The target was a GntR family transcriptional regulator from Campylobacterales.

Target sequence: MSKTSQKISSDRIYEYIIDAIKQGKLKSNDRIKEQHLAEEMGLSRTPVREALGILLNEGILIQDGKNGLIVAGLDLVSITKLYEMRELLESEAARLAVQYASKAEIEILINIVESQRNIKDTDIVALRAHNVLFHQTLYHYSNNHYLYKIMQNFEKTLILLGESTLAKTSRPKESYNEHLELVNAIKEKDAKKAADLARFHIHQAYKIRLERILNN

Starting minibinder sequence: SAREEEFEVLRRIIRDLRPKALESEGEAALEGAAPVIQLADVEELERALDEREEEARRNGNYGFYYDN

Modelled complex:
């Protein structure tokens, strides 16, 4: 297998594992068996080992001497600290959007929020993509590229949280209403309300993460 | 792949904004007013999506993974 074909195969394996974690098919502490994965994907062991090495280096997989290679997870303390920072930064992004977003930019945000009505509540992949678009657009309109970069850096850590909170049956509708209230506060130029709504929105996601840890 | 599906959803959402922006600009021009939604802002989102998709293609393993 050429080095280019091996890289393409390694990228496929990497993406497969990331997608499985995001979909909840691989959970924290699940064992990754190199040979089983190679057989399942119809690939040789070399690109599998390469992908697993990258995931290990990134901290998405960890070596547990007794159980071999396992999916990493975050403990309750780490999740709490992560969400303390997320709540603060999302709140600030909303406050800055009130200050800097133009009327036309605010209408873009409103239209993005409203477009969720065209996505079935069971289509978790599409709901996650929509959520990404909304938050990325909000960060862009906050007019602070350092804030934008900090939020991008959370991306890898958020993978360790596993399945999207949008997979909870009630959450897509709750999230839609929270986004709608937030963009309306921005349209009204109410910076304190927008900040509080953004913090509330992230706090609801935190509660779902806690619920999953405490009930599993 | 879930990554390809995510980009397709993003492309669709942004694409659907374009006719709204064109309509808004046409109405604003007839009324001598500012448009509610501007085509330039939609085009900026299109460029941002194109850049993100190209970066993901070059890097082979980075999609945007943000999830609340």
């Amino acid at each position: 297998m050429s080095k280019t074909s091996q890289k393409i195969s390694s990228d496929r394996i990497y993406e497969y594992i990331i997608d499985a974690i995001k979909q909840g098919k691989l959970k924290s502490n699940d064992r990754i068996k190199e040979q089983h994965l190679a057989e399942e994907m119809g690939l040789s062991r070399t690109p599998v080992r390469e992908a697993l090495g990258i995931l290990l280096n990134e901290g998405i997989l960890i070596q547990d001497g007794k159980n071999g290679l396992i999916v990493a997870g975050l403990d309750l303390v780490s999740i709490t600290k992560l969400y303390e920072m997320r709540e603060l930064l999302e709140s600030e992004a909303a406050r800055l959007a009130v200050q800097y977003a133009s009327k036309a930019e605010i209408e873009i945000l409103i239209n993005i929020v409203e477009s969720q009505r065209n996505i079935k509540d069971t289509d978790i992949v599409a709901l996650r993509a929509h959520n990404v678009l909304f938050h990325q657009t909000l960060y862009h309109y906050s007019n602070n590229h350092y804030l934008y970069k900090i939020m991008q850096n959370f991306e890898k850590t958020l993978i360790l949280l596993g399945e999207s909170t949008l997979a909870k049956t009630s959450r897509p509708k709750e999230s839609y209403n929270e986004h709608l209230e937030l963009v309306n506060a921005i349209k009204e130029k109410d910076a304190k309300k927008a900040a509080d709504l953004a913090r509330f929105h992230i706090h609801q996601a935190y509660k779902i993460r806690l619920e999953r840890i405490l009930n599993n | 792949s879930a990554r390809e599906e995510e980009f397709e959803v993003l492309r669709r959402i942004i694409r659907d904004l374009r006719p709204k922006a064109l309509e808004s600009e046409g109405e604003a021009a007839l009324e001598g007013a500012a448009p509610v939604i501007q085509l330039a802002d939609v085009e900026e989102l299109e460029r941002a999506l194109d850049e993100r998709e190209e970066e993901a293609r070059r890097n082979g393993n980075y999609g945007f993974y943000y999830d609340n």

All structures and changes in binding described here were computed, not measured.

The first trial placed Glu6→Gln on the binder, and predicted affinity decreased relative to the parent sequence, meaning the best design so far. In the binder's first helix, Glu6 had formed a salt bridge with target Arg128 and rested against Ala129. The variant could not be placed reliably, so loss of the charge pairing was only a likely explanation.

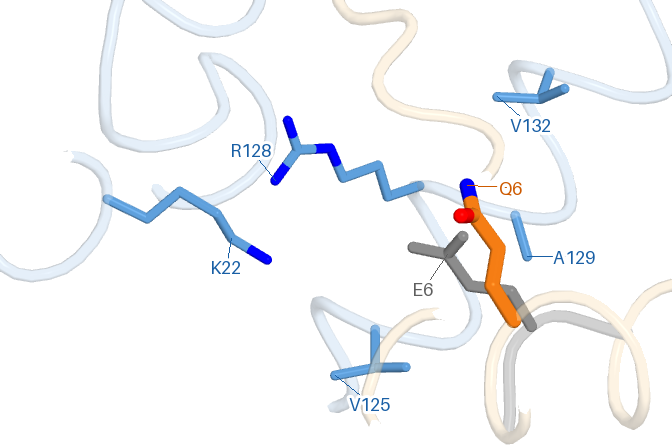
Glu6→Gln, with the old side chain in gray, the new one in orange, and target residues including Arg128 and Ala129 in blue. Throughout, dashed lines are the polar contacts of just the one model drawn; some don't hold up in repeat predictions, and the text doesn't count them.

Together, Val9→Tyr and Lys20→Tyr pushed predicted binding sharply downward. On the first helix, Val9 had sat against target Ala126 and Ala129, while Lys20 had hydrogen-bonded to target Asn111. The bulky rings may have fitted poorly, but no dependable structure emerged, and neither swap could be blamed alone.

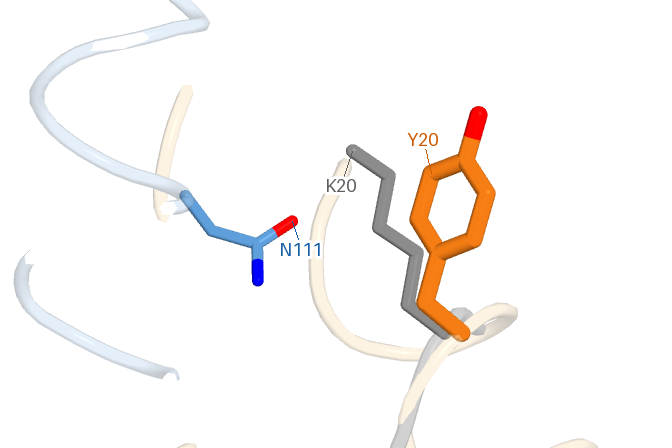
Lys20→Tyr beside target Asn111, with the variant overlaid on the earlier design's pose.

With Tyr65→His in the binder, the modelled complex was about as stable as before. In the C-terminal loop, Tyr65 had lain against target Lys22, Glu155 and Ile159, and the smaller histidine kept all but Glu155. Elsewhere, binder Ala2 gained a backbone hydrogen bond to target Asp19, and binder Arg52 a salt bridge with Glu155, perhaps offsetting the loss. The swap was not kept.

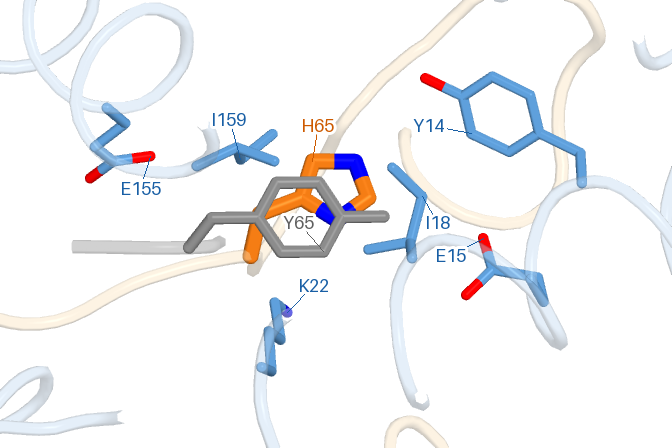
Tyr65→His near target Lys22, Glu155 and Ile159.

The variant carrying Gln38→Trp and Tyr66→Trp had lower predicted affinity than the parent sequence. Both were loop positions: Gln38 had contacted target Ala104, and Tyr66 had only grazed target Arg128, Val132, Glu155 and Leu158. The variant's placement was too uncertain to show which tryptophan was unfavorable, or why.

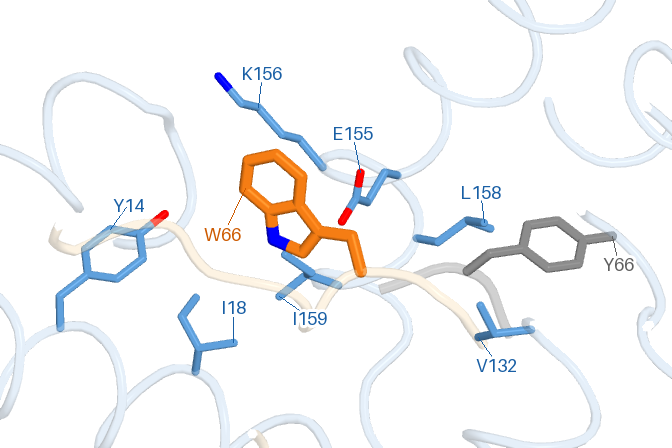
Tyr66→Trp near target Val132, Glu155 and Leu158, with the variant overlaid on the earlier design's pose.

Ala2→Thr moved predicted binding upward. At the start of the first helix, alanine had scarcely reached target Asp19, Gln23 and Val125. Threonine settled against Asp19 and Val125 and hydrogen-bonded to Asp19 through both backbone and side chain. Its hydroxyl and methyl groups probably suited a site with a carboxylate beside a nonpolar residue. Binder Arg52 also gained a salt bridge with target Glu155, and this variant became the parent sequence.

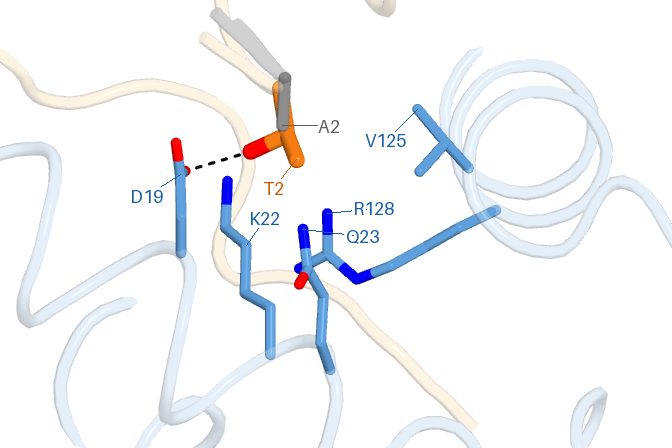
Ala2→Thr near target Asp19, Gln23 and Val125.

Once the binder acquired Phe64→Asp, the complex was predicted to be far less stable. In the new parent sequence, this loop phenylalanine had leaned on target Val132, whereas aspartate found no lasting contact. Binder Tyr65 lost its backbone hydrogen bond to target Arg128, and binder Tyr66 came away from target His135 and Tyr139. Replacing a nonpolar ring with a charge probably unsettled the loop, outweighing a new hydrogen bond from binder Thr2 to target Gln23.

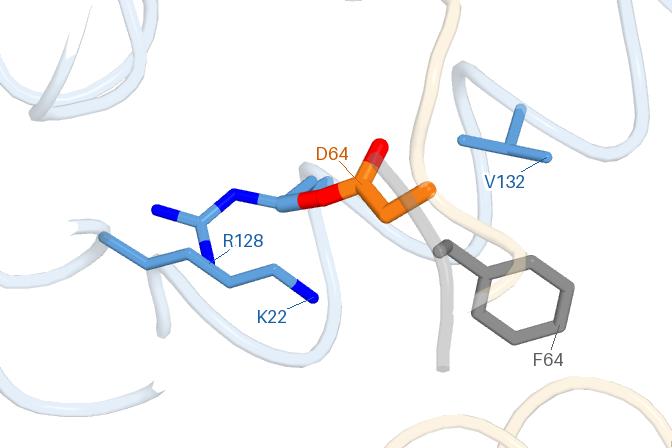
Phe64→Asp near target Lys22, Arg128 and Val132.

With Glu6→Leu on the binder, computed affinity fell below that of the parent sequence. Leucine preserved the packing against target Ala129 but could not replace glutamate's salt bridges to Lys22 and Arg128, suggesting that charge mattered here. Binder Asp67 paired with Lys22 instead, while hydrogen bonds from the binder's Thr2 backbone to target Asp19 and from binder Asn68 to target His135 disappeared.

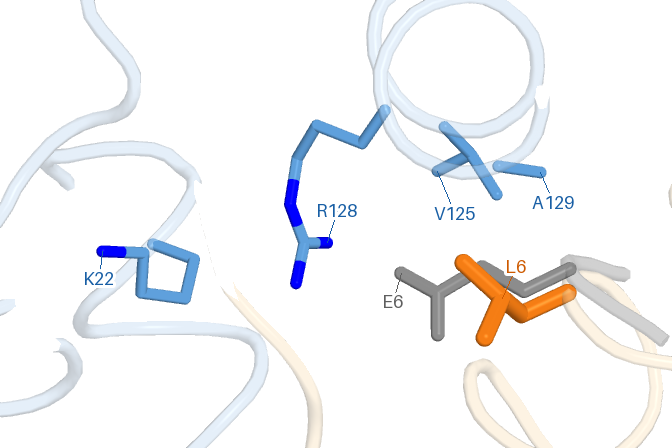
Glu6→Leu near target Lys22, Arg128 and Ala129.

Phe64→Tyr and Asn68→Asp together left predicted binding essentially where it was. Tyr64 gave up the contact with target Val132 and only brushed the surface. The terminal Asn68 had hydrogen-bonded to target Tyr83, Arg86, Asn131, His135 and His201. Aspartate instead formed a salt bridge with target Arg171, hydrogen-bonded to Thr165 and Ser175, and lay against Leu166 and His201. Binder Asp67 gained contacts as its neighbors Tyr65 and Tyr66 lost some, so gains and losses may have cancelled. Neither swap was retained from this trial.

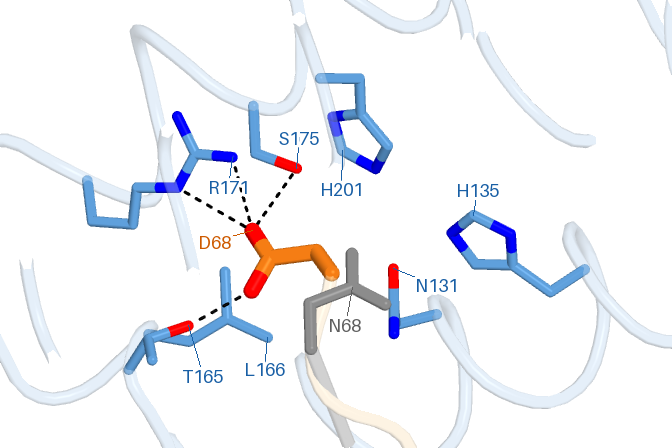
Asn68→Asp near target Thr165, Arg171, Ser175 and His201.

When the binder took on Ser1→Ala, the modelled complex became less stable. The N-terminal serine had made only glancing contact with target Glu15 and Asp19, and alanine added a backbone hydrogen bond to Glu15. These contacts did not explain the decline.

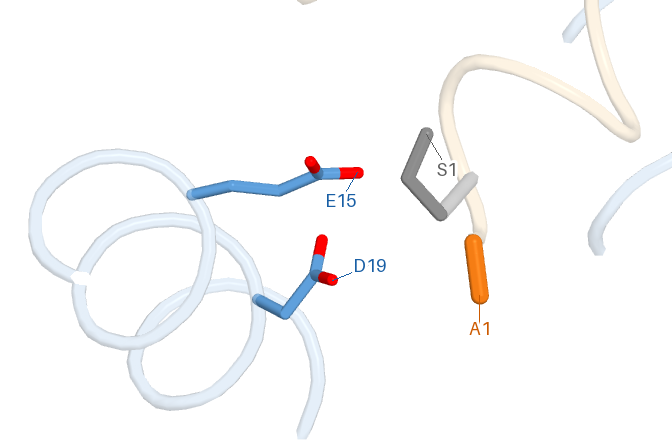
Ser1→Ala near target Glu15 and Asp19.

The Arg3→Lys variant roughly matched the parent sequence in predicted affinity. At this first-helix position, lysine kept the salt bridge to target Glu15, though not arginine's packing against it, so either positive side chain appeared adequate. Binder Leu45 gained contact with target Ile108, and binder Tyr65 lost its backbone hydrogen bond to target Arg128. Arginine stayed.

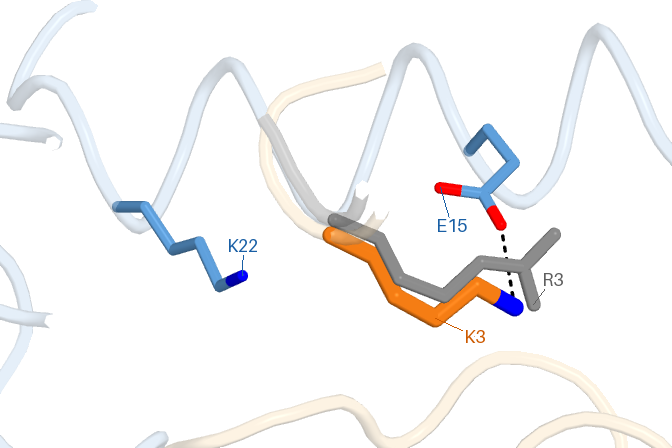
Arg3→Lys near target Glu15 and Lys22.

In combination, Tyr66→Gly and Asn68→Asp pushed predicted binding upward. Glycine surrendered the tyrosine's hydrogen bonds to target Arg86, Glu90 and Tyr139 and its packing against His135 and Leu158. Asp68 again traded asparagine's hydrogen bonds for a salt bridge with target Arg171, a hydrogen bond to Thr165, and contact with Leu166 and His201. Binder Asp67 gained hydrogen bonds to target Asn131 and Thr165, while the backbone of binder Tyr65 let go of target Arg128.

A flexible glycine may have helped the acidic tail settle. However, Asp68 had brought no net gain alongside Tyr64, and neither of the present swaps was tried alone, so the credit belonged to the pair. Both entered the parent sequence.

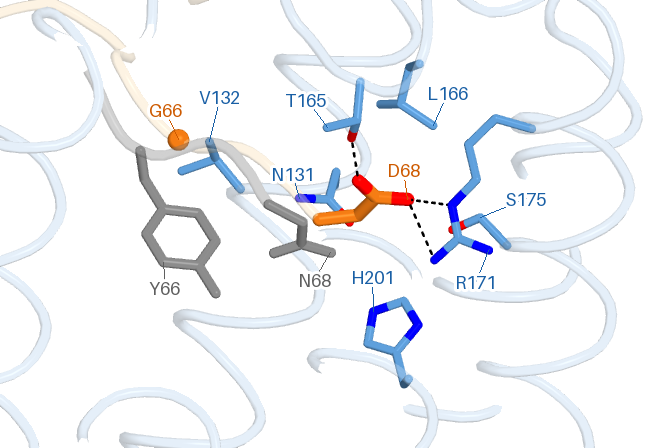
Tyr66→Gly and Asn68→Asp near target Asn131, Thr165, Leu166 and Arg171.

With Gln38→Tyr, the complex was expected to be about as stable as before. Both side chains reached from the binder's loop to target Ala104, and the ring found no additional partner. A like-charge approach between binder Glu44 and target Glu105 disappeared without evident benefit, and the swap was dropped.

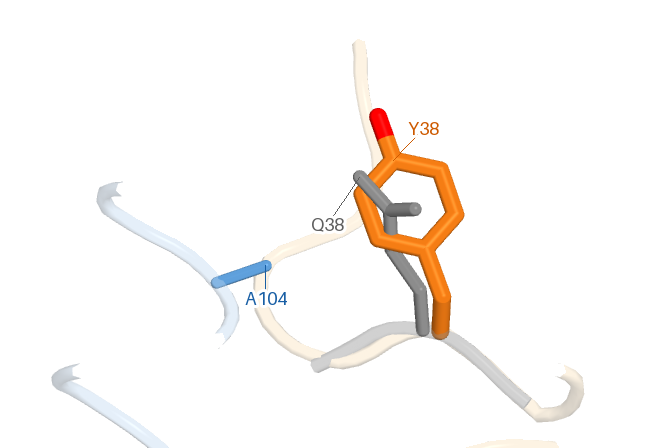
Gln38→Tyr beside target Ala104.

The next trial placed Glu6→Gln and Leu45→Met on the binder; predicted affinity decreased relative to the parent sequence. Gln6 touched target Val125 and Ala129 and hydrogen-bonded to the Val125 backbone, but lacked the salt bridges to Lys22 and Arg128. Nearby, binder Thr2 lost its backbone bond to target Asp19 and binder Arg3 its salt bridge to target Glu15, both making backbone bonds to Glu15 instead. In the second helix, Met45 packed against target Ile108, which leucine had only skimmed. The earlier trials at position 6 pointed to the missing charge, although methionine's share was not isolated.

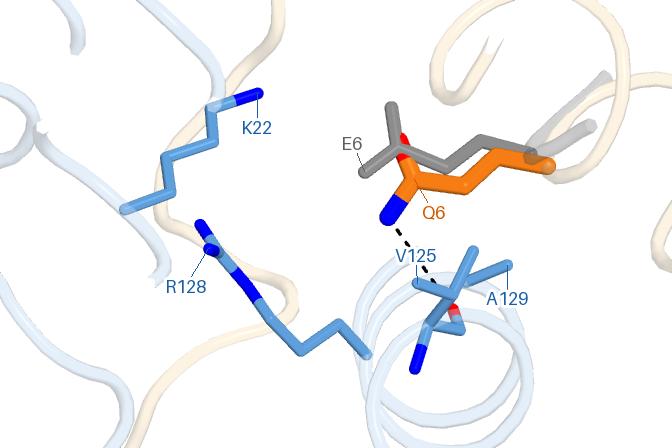
Glu6→Gln near target Lys22, Val125, Arg128 and Ala129.

Leu10→Met drove predicted binding strongly upward. From the first helix, leucine had contacted target Ala129 and Leu133, and methionine kept both while also reaching Val132. Its longer, unbranched side chain probably followed this nonpolar helical surface more closely. The gain came even though binder Asp67 lost its contacts with target Thr165, and Met10 joined the parent sequence.

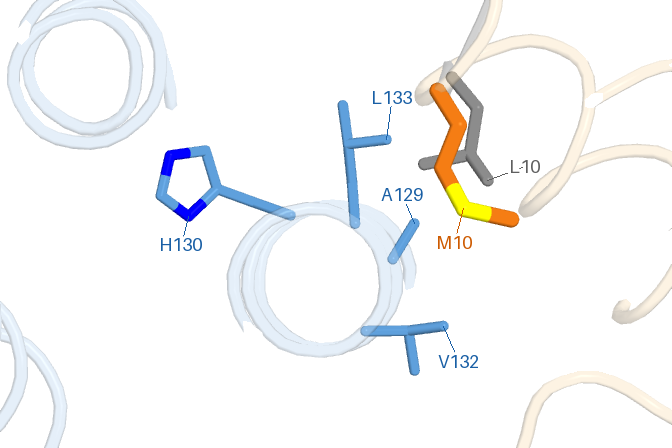
Leu10→Met near target Ala129, Val132 and Leu133.

After the binder acquired Thr2→Trp, the computed complex was less stable. Tryptophan spread across target Asp19, Lys22, Gln23 and Val125 and kept the backbone bond to Asp19, but lost threonine's side-chain hydrogen bonds to Asp19 and Gln23. Broader packing apparently could not replace the hydroxyl, even with added contacts from binder Asp67 and Asp68 to target Thr165 and His201, respectively.

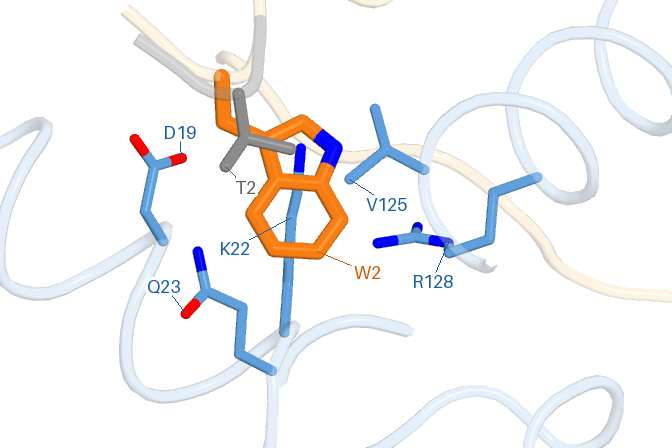
Thr2→Trp near target Asp19, Lys22, Gln23 and Val125.

For the Tyr62→Leu variant, predicted affinity was on a par with the parent sequence. The loop tyrosine had rested on target Glu15, whereas leucine lay against target Lys156. This seemed an even exchange, and the swap was not carried forward.

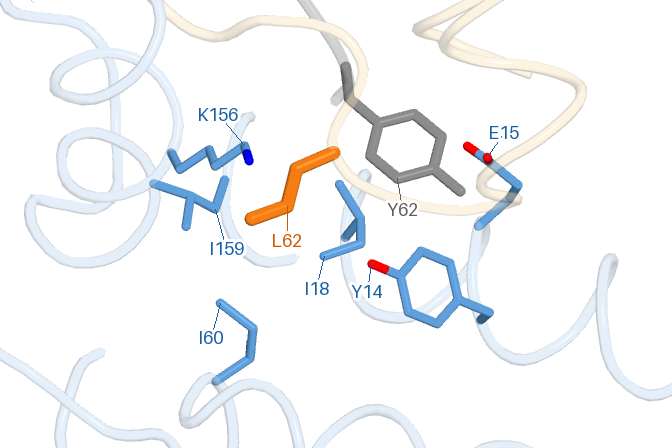
Tyr62→Leu near target Tyr14, Glu15 and Lys156.

Tyr62→Lys moved predicted binding in neither direction to any clear degree. Lysine left target Glu15 and formed a salt bridge with target Glu58. As with leucine, a change of partner made little difference, suggesting that this loop position was not a specific anchor. Tyrosine was retained.

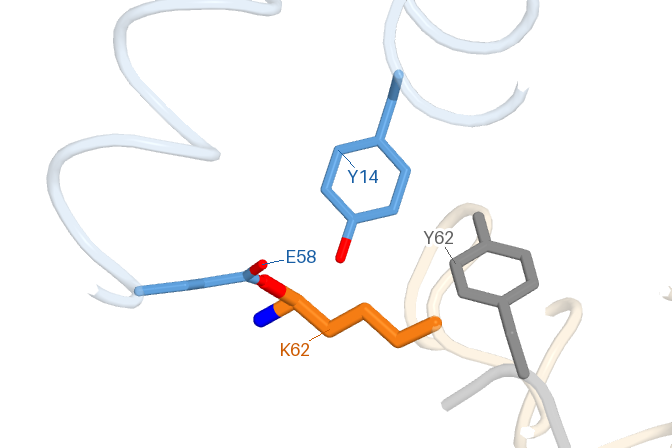
Tyr62→Lys near target Tyr14 and Glu58, with the old binder overlaid on the new pose.

The best design in the series carried Ala2→Thr, Leu10→Met, Tyr66→Gly and Asn68→Asp. It was predicted to bind far better than the starting sequence, and its interface was modelled with confidence.

Final sequence: STREEEFEVMRRIIRDLRPKALESEGEAALEGAAPVIQLADVEELERALDEREEEARRNGNYGFYGDD

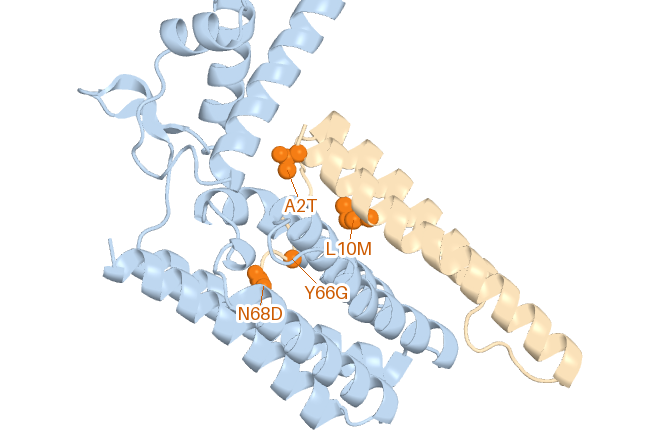
The whole final complex, with the target in pale blue, the binder in pale orange, and side chains that differ from the start as orange spheres.

Overall, the predictions favored a binder whose first helix laid Val9, Met10, Ile13 and Ile14 along the target helix from Ala126 to Leu133, with flexible, nonpolar methionine much preferred to leucine at position 10. Beside this patch, they favored a small hydroxyl-bearing residue at binder position 2 for target Asp19 and Gln23, and an acid at position 6 for target Lys22 and Arg128. Either arginine or lysine served at position 3, opposite target Glu15. In the binder's tail, Gly66 and Asp68 were favored as a pair, with Asp67 and Asp68 meeting target Arg209 and Arg171, respectively. Binder positions 38, 62 and 65 tolerated the single swaps tried without gaining from them.

The predictions argued against neutralizing binder Glu6, replacing the aromatic ring at position 64 with aspartate, or placing tryptophan at position 2 or alanine at position 1. They also disfavored the paired tyrosines at positions 9 and 20 and the paired tryptophans at positions 38 and 66.